The target is a 4Fe-4S Wbl-type domain-containing protein from Streptomyces.

Target sequence: MSRRDWRDQALCAQIDPDLFAPDVCNSATVREPKATCARCPVETTCLEDALTKELGLPPQMRSAIRGGKTPRERAAIDKTRHRPNAA

Starting nanobody, numbered sequentially rather than by an antibody scheme: DVQLVESGGGLVQAGGSLRLSCAASGFTLYNQNVYWGRQAPGKGREWVSGINKYSDKTYYASSVKGRFTISRDNAKNTLYLQMNNLKPEDTALYYCATLIQSGHHGYSEYEYWGQGTQVTVSS

Backbone model:
């Protein structure tokens, strides 16, 4: 009988957590965390978890690189998902 | 045990004011992004106002900017929302929230919400 937590499968569990929470997200700071997330078996689950918990928050109130996406990218995904009439 | 407990809600006439409090325990508000949200009957959750953990900068939804003021008392570990010039559309269950980060099981966030305090604005 095991407790299931999808976070136990995350590749970032074996890596310095500060790498995934840089003070500034730019091309240099996001490269390695995004590459790690791209290989992660729970990448999509992590992204959806973050989008659910952060729904409606501005980018300045979001944190970290989650599911391969920065706070600004996740805020933009929310706007896209809630755009009425988008094609 | 992380807990958030809201208080200060009530019934108020339009144009009135209320001050909400959110007492936090089991963690320190200072080192977290913290915010107020609200949920009106039949509607989804709406973000209202927040304080950024790095700079103490405050942010507001456009619907409340200029009327609401968020603040934090780190010594009391308490978040506040001063609500002025209240309107019937401000009627909602108001809650405080935070996303606490943990590196223990990989990089993750744990969402914590209070039970909320009801604000009802009559016209």
């Amino acid at each position: 009988m095991s407790r299931r937590d999808w976070r136990d499968q995350a590749l970032c569990a074996q890596i310095d957590p500060d790498l995934f929470a840089p003070d500034v997200c730019n091309s240099a700071t996001v490269r390695e965390p995004k590459a790690t997330c791209a290989r992660c078996p729970v990448e999509t689950t992590c992204l959806e978890d973050a989008l659910t918990k952060e729904l409606g928050l501005p980018p300045q109130m979001r944190s970290a690189i989650r599911g391969g996406k920065t706070p600004r990218e996740r805020a933009a995904i929310d706007k896209t998902r809630h755009r009425p009439n988008a094609a | 045990d992380v807990q958030l407990v809201e208080s200060g809600g009530g019934l108020v006439q339009a144009g009135g004011s209320l001050r909400l409090s959110c007492a936090a325990s089991g963690f320190t508000l200072y080192n977290q992004n913290v915010y107020w949200g609200r949920q009106a009957p039949g509607k989804g959750r709406e973000w209202v106002s927040g304080i950024n953990k790095y700079s103490d900068k405050t942010y507001y939804a456009s619907s409340v900017k200029g009327r609401f003021t968020i603040s934090r008392d780190n010594a009391k570990n308490t978040l506040y929302l001063q609500m002025n010039n209240l309107k019937p559309e401000d009627t909602a269950l108001y809650y405080c929230a935070t996303l606490i980060q943990s590196g223990h099981h990989g990089y993750s966030e744990y969402e914590y919400w209070g039970q909320g305090t009801q604000v009802t604005v009559s016209s």

All structures and binding outcomes here are computed predictions, not laboratory measurements.

## Candidate 1: positions 53 and 109

Lys53→His in the binder's CDR2 and Glu109→Arg in CDR3 together score below the starting design. The variant has no reliable pose. Binder Lys53 only grazes the target, whereas Glu109 forms a salt bridge with target Arg66. Reversing that charge is the likelier cost, even with target Glu54 nearby, though neither swap is tested alone.

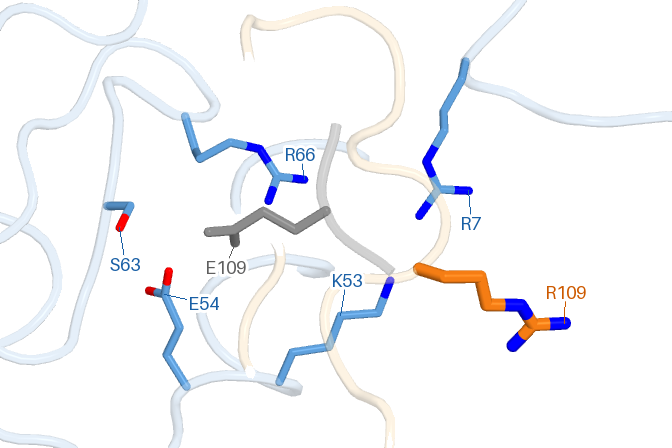
Glu109→Arg overlaid on the earlier pose, with the old side chain gray, the new one orange, and target Arg7, Lys53, Glu54, Ser63 and Arg66 blue. Each close-up shows one of several predicted models, with close polar atoms joined by dashes; the text goes by what most predictions agree on, which may be fewer bonds.

## Candidate 2: position 106

Gly106→Pro in CDR3 leaves predicted affinity about level, so the starting design remains the incumbent. Glycine hardly reaches target Cys12, while the proline ring rests against target Phe20 and Ala64. The pose shifts: binder His105 gains a hydrogen bond to the target's Cys12 backbone, but both it and binder Ser108 lose contact with target Arg7. These changes may cancel out.

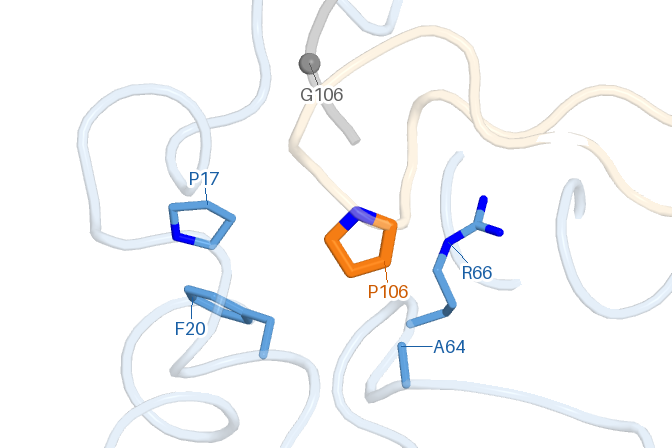
Gly106→Pro, with the old binder overlaid on the new pose, near target Pro17, Phe20, Ala64 and Arg66.

## Candidate 3: positions 35 and 106

Combining Tyr35→Trp in CDR1 with Gly106→Pro gives a predicted gain, and both swaps carry forward. Tryptophan meets target Leu57 and Met61, as tyrosine does. The pose shifts again, with binder His105 now hydrogen bonding to the target backbone at Cys12 and Ile15. Since proline alone is neutral, tryptophan makes the difference here, perhaps because its larger ring covers the hydrophobic patch more fully.

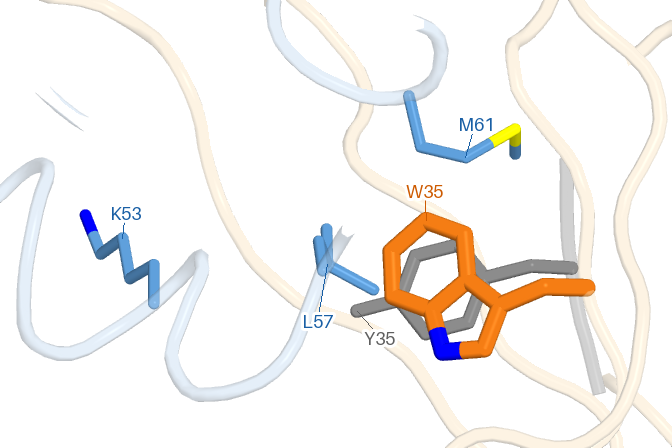
Tyr35→Trp beside target Lys53, Leu57 and Met61.

## Candidate 4: position 105

His105→Met in CDR3 underperforms the incumbent in silico. Methionine still lies against target Ala13 and Pro17, but it cannot replace histidine's hydrogen bonds to the Cys12 and Ile15 backbone. Binder Pro106 also loses touch with target Ala64. Nonpolar contact alone seems a poor substitute at this site.

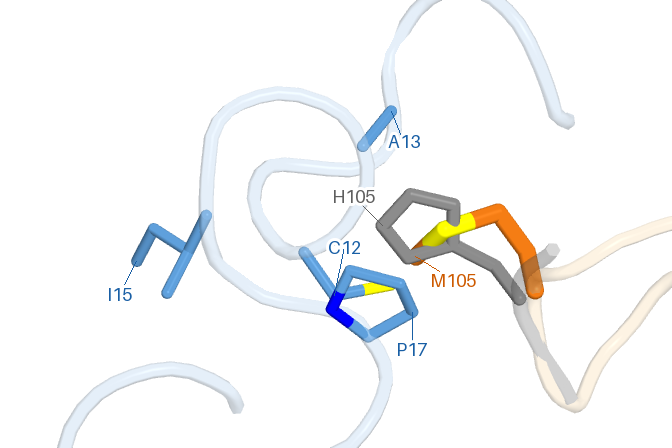
His105→Met beside target Cys12, Ala13, Ile15 and Pro17.

## Candidate 5: position 59

Tyr59→Arg in CDR2 brings a large predicted loss. The tyrosine leans on target Gln60, and the arginine variant cannot be placed with confidence. A flexible, charged chain may lack the flat surface this contact needs, but there is no dependable structure to confirm it.

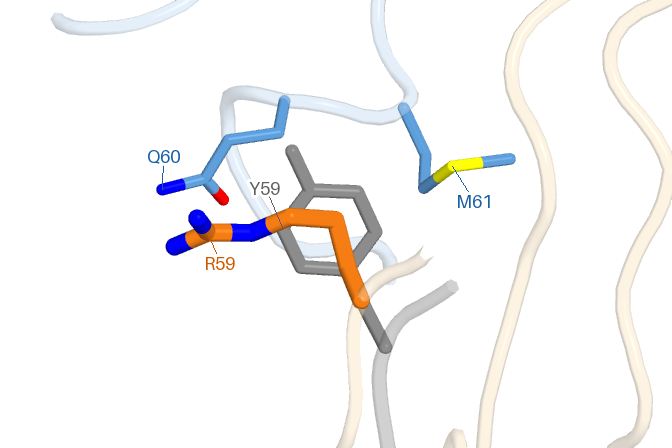
Tyr59→Arg near target Gln60 and Met61.

## Candidate 6: position 33

With Asn33→Val in CDR1, predicted affinity increases, and this candidate becomes the incumbent. Valine gives up hydrogen bonds to target Ser63 and the Met61 backbone while staying against Met61. Binder Tyr59 gains contact with target Pro58 and Met61, so a better nonpolar fit may outweigh the lost bonds.

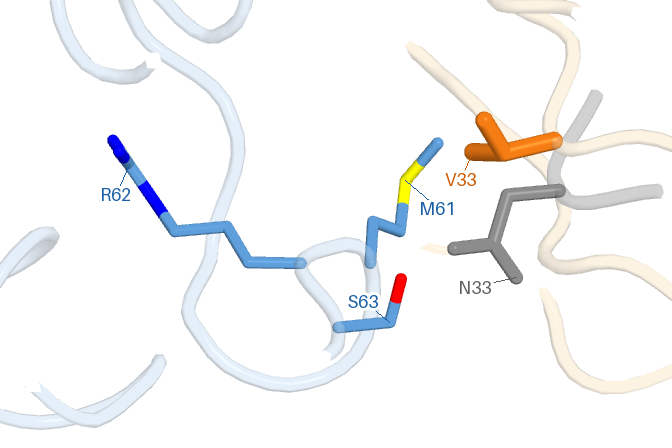
Asn33→Val beside target Met61, Arg62 and Ser63.

## Candidate 7: positions 33 and 52

Val33→Tyr, paired with Asn52→Arg in CDR2, scores far below the incumbent. Tyrosine touches target Met61 and Ser63, and arginine keeps the hydrogen bond to the target's Gln60 backbone while also lying against that residue. Binder Tyr59 loses target Pro58. Two larger side chains may crowd this area, but the contacts do not explain so large a drop.

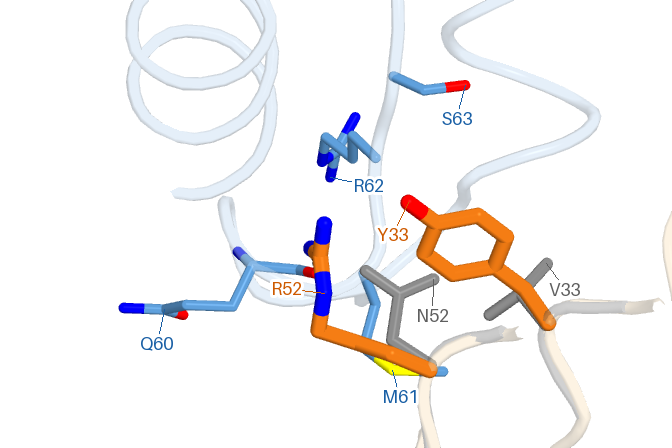
Val33→Tyr and Asn52→Arg along target Gln60, Met61, Arg62 and Ser63.

## Candidate 8: positions 35, 52 and 107

The combination of Trp35→Tyr, Asn52→Ala and Tyr107→Phe is inferior by the score. In CDR3, phenylalanine preserves tyrosine's contacts with target Trp6, Arg7, Ala10, Cys12 and Ala13. The visible losses lie elsewhere: binder positions 35 and 47 lose target Met61, and alanine drops the hydrogen bond to target Gln60. That casts suspicion on the first two swaps without separating them.

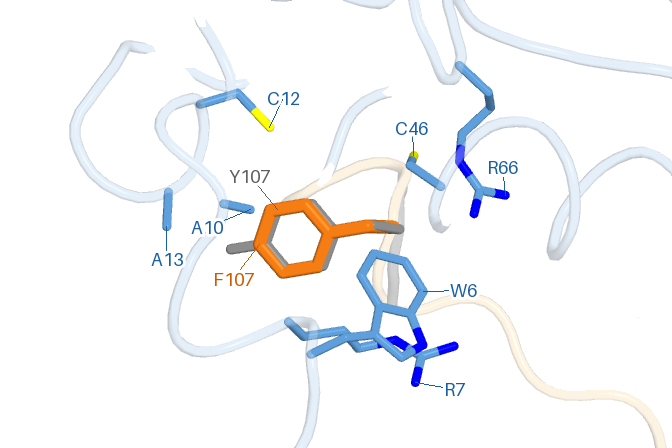
Tyr107→Phe among target residues including Trp6, Arg7, Ala10, Cys12 and Ala13.

## Candidate 9: positions 33 and 111

Val33→Asn with Glu111→Leu in CDR3 roughly ties the incumbent and is not kept. Asparagine recovers its hydrogen bonds to target Met61 and Ser63. Leucine sits against target Lys53 just as glutamate does. Because valine beats asparagine in candidate 6, leucine may be offsetting a cost at position 33.

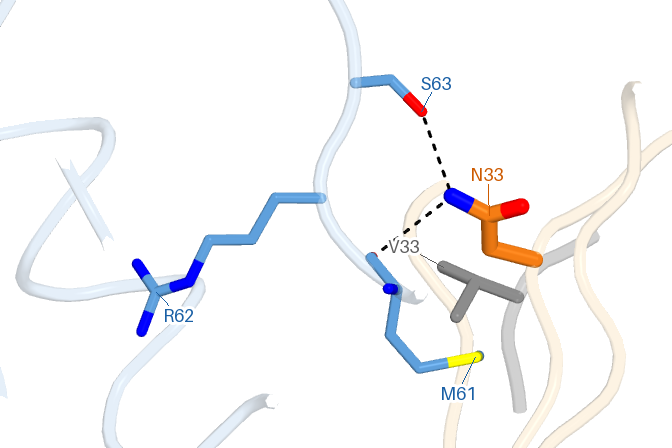
Val33→Asn beside target Met61, Arg62 and Ser63.

## Candidate 10: positions 99 and 105

After the CDR3 swaps Leu99→Trp and His105→Met, predicted affinity decreases. Tryptophan extends beyond target Lys53 to Glu54 and Leu57 and hydrogen bonds to the Met61 backbone. However, the pose shifts, methionine moves to target Arg7 and Ala10, and binder positions 52 and 105 lose their hydrogen bonds. His105→Met already loses on its own, so tryptophan's effect is unclear beyond failing to rescue it.

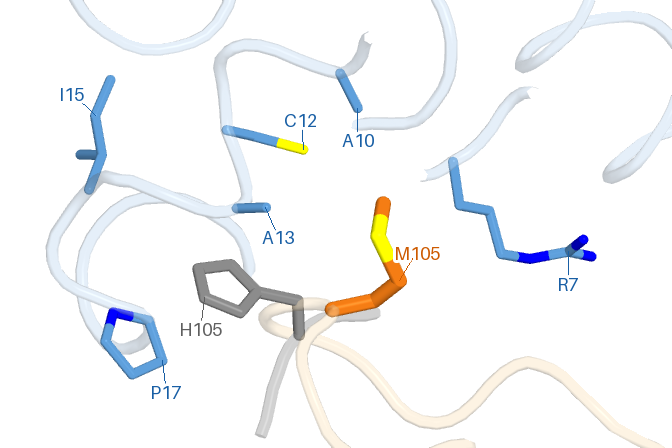
His105→Met with target Arg7, Ala10, Cys12, Ala13, Ile15 and Pro17.

## Candidate 11: position 50

Gly50→Met in CDR2 underperforms heavily in silico. Glycine makes only marginal contact with target Met61, and the variant yields no trustworthy pose. A long side chain here may take up room that the target's methionine needs.

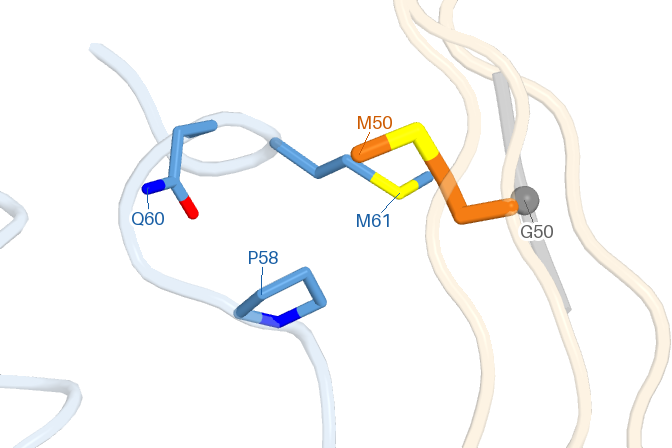
Gly50→Met overlaid on the earlier pose, near target Pro58, Gln60 and Met61.

## Candidate 12: positions 35 and 52

Trp35→Tyr plus Asn52→Lys is a predicted loss. Tyrosine keeps target Leu57 but loses Met61, as does binder Val33, and lysine fails to hold asparagine's hydrogen bond to target Gln60. As in candidate 8, a looser fit around target Met61 is a plausible cause, though neither swap is isolated.

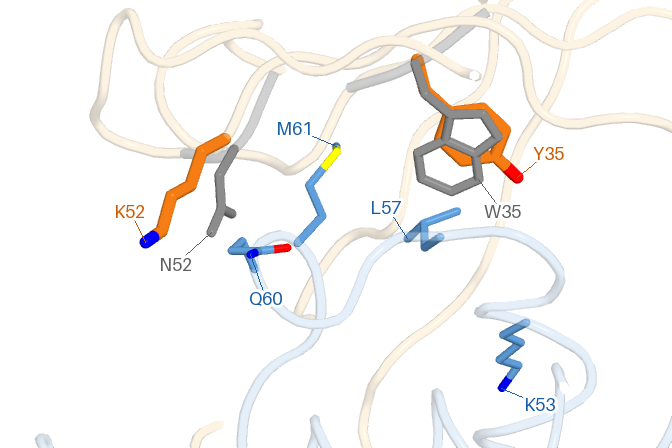
Trp35→Tyr and Asn52→Lys with target Lys53, Leu57, Gln60 and Met61.

## Candidate 13: positions 33, 52 and 111

Together, Val33→Asn, Asn52→Lys and Glu111→Leu outperform the incumbent in silico, and all three are kept. Asparagine hydrogen bonds to the target backbone at Met61, lysine does so at Gln60, and leucine rests on target Lys53. Only Lys52 separates this design from candidate 9, so it helps in this setting, where it makes the bond it lacks in candidate 12. The contacts do not show why it beats Asn52, which also makes that bond.

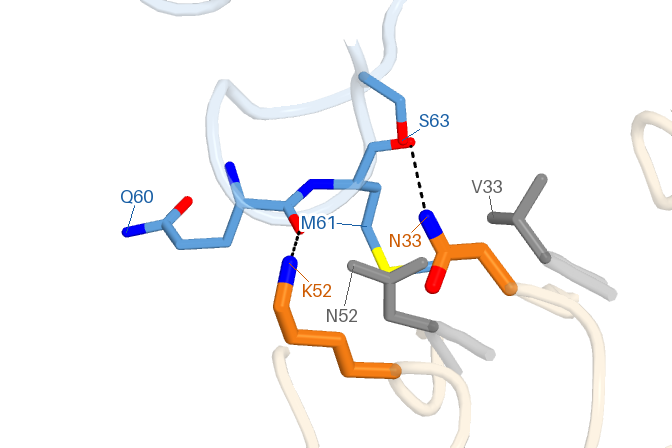
Val33→Asn and Asn52→Lys beside target Gln60, Met61 and Ser63.

## Candidate 14: positions 105 and 107

His105→Gly with Tyr107→Trp scores below the new incumbent. Glycine forfeits the hydrogen bonds to target Cys12 and Ile15 and only brushes Pro17. Tryptophan retains most of tyrosine's contacts, missing target Ala10. Removing histidine is the likelier cause, in keeping with candidate 4, but the larger ring may contribute.

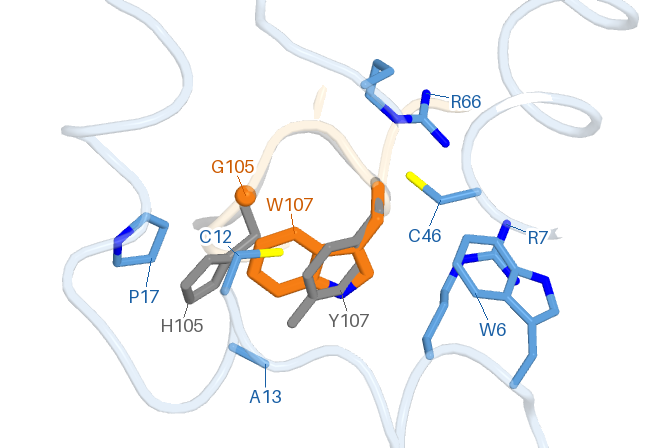
Tyr107→Trp and His105→Gly among target residues including Trp6, Arg7, Cys12, Ala13 and Pro17.

## Candidate 15: positions 50, 52 and 105

Gly50→Ala, Lys52→Gly and His105→Arg produce a design that is far inferior by the score. Arginine keeps histidine's hydrogen bonds and adds one to the target's Ala13 backbone, but glycine loses the bond to target Gln60. Alanine now touches target Met61 while binder Trp35 loses it, suggesting that even a methyl group at position 50 could intrude. None of the three can be blamed individually.

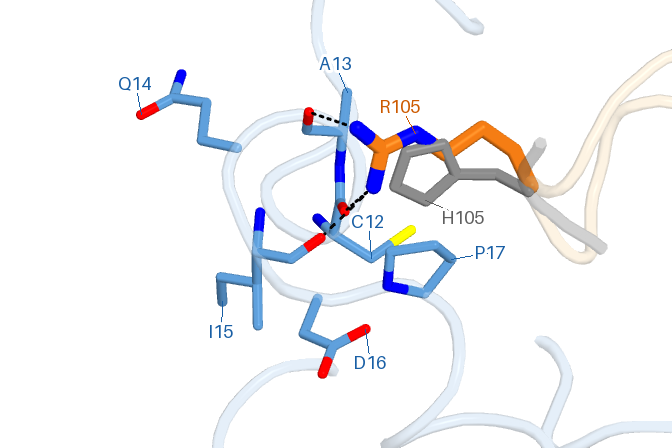
His105→Arg along the target stretch from Cys12 to Pro17.

## Candidate 16: positions 34 and 35

With Val34→Tyr and Trp35→Leu in CDR1, predicted affinity decreases sharply. No credible pose emerges. Leucine may be too small to replace tryptophan over target Leu57 and Met61. Binder Val34 scarcely meets the target and occupies a position that usually faces the nanobody core, where tyrosine could disturb the fold.

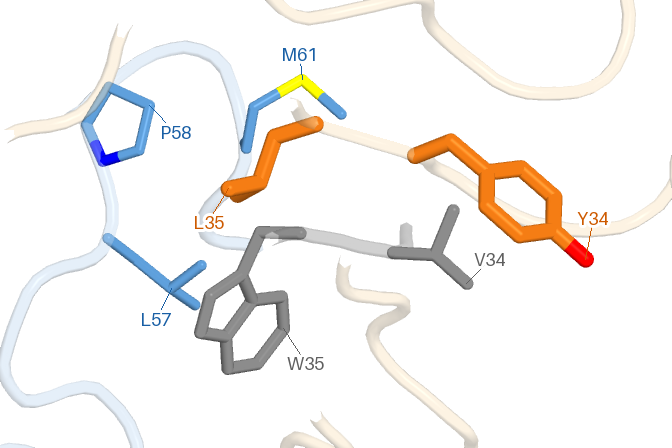
Trp35→Leu and Val34→Tyr near target Leu57, Pro58 and Met61.

## What the predictions favor

Candidate 13 is the best design overall and scores far above the start, with a moderately confident predicted interface. Its net swaps are Tyr35→Trp, Asn52→Lys, Gly106→Pro and Glu111→Leu.

Final sequence: DVQLVESGGGLVQAGGSLRLSCAASGFTLYNQNVWWGRQAPGKGREWVSGIKKYSDKTYYASSVKGRFTISRDNAKNTLYLQMNNLKPEDTALYYCATLIQSGHHPYSEYLYWGQGTQVTVSS

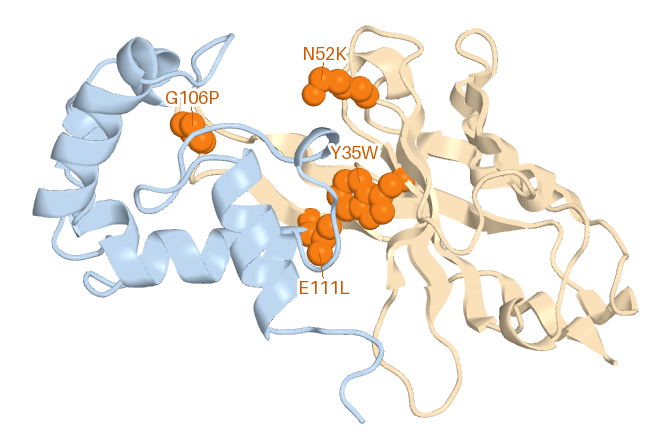
The final complex, with the target pale blue, the binder pale orange and the side chains that differ from the start as orange spheres.

Around target Leu57 to Met61, the predictions favor broad aromatic surfaces from binder Trp35, framework Trp47 and Tyr59, with glycine leaving room at position 50. Binder position 52 does best reaching the target's Gln60 backbone, with lysine preferred alongside Asn33, Trp35 and Leu111. Position 33 suits a compact residue, either valine or asparagine.

In CDR3, they favor His105 for hydrogen bonds to the target backbone, Pro106 against target Phe20 and Ala64, and an aromatic ring at 107 beside target Trp6 and Arg7. Binder Glu109 pairs with target Arg66, while Leu99 and Leu111 rest against target Lys53.

The predictions argue against methionine at binder positions 50 or 105 and arginine at 59, each of which loses alone. Evidence from combined swaps also discourages shrinking Trp35, enlarging 33 and 52 together, and reversing the charge at 109. Added contacts deserve caution when they come at the expense of the fit around target Met61 or the hydrogen bonds to the target backbone.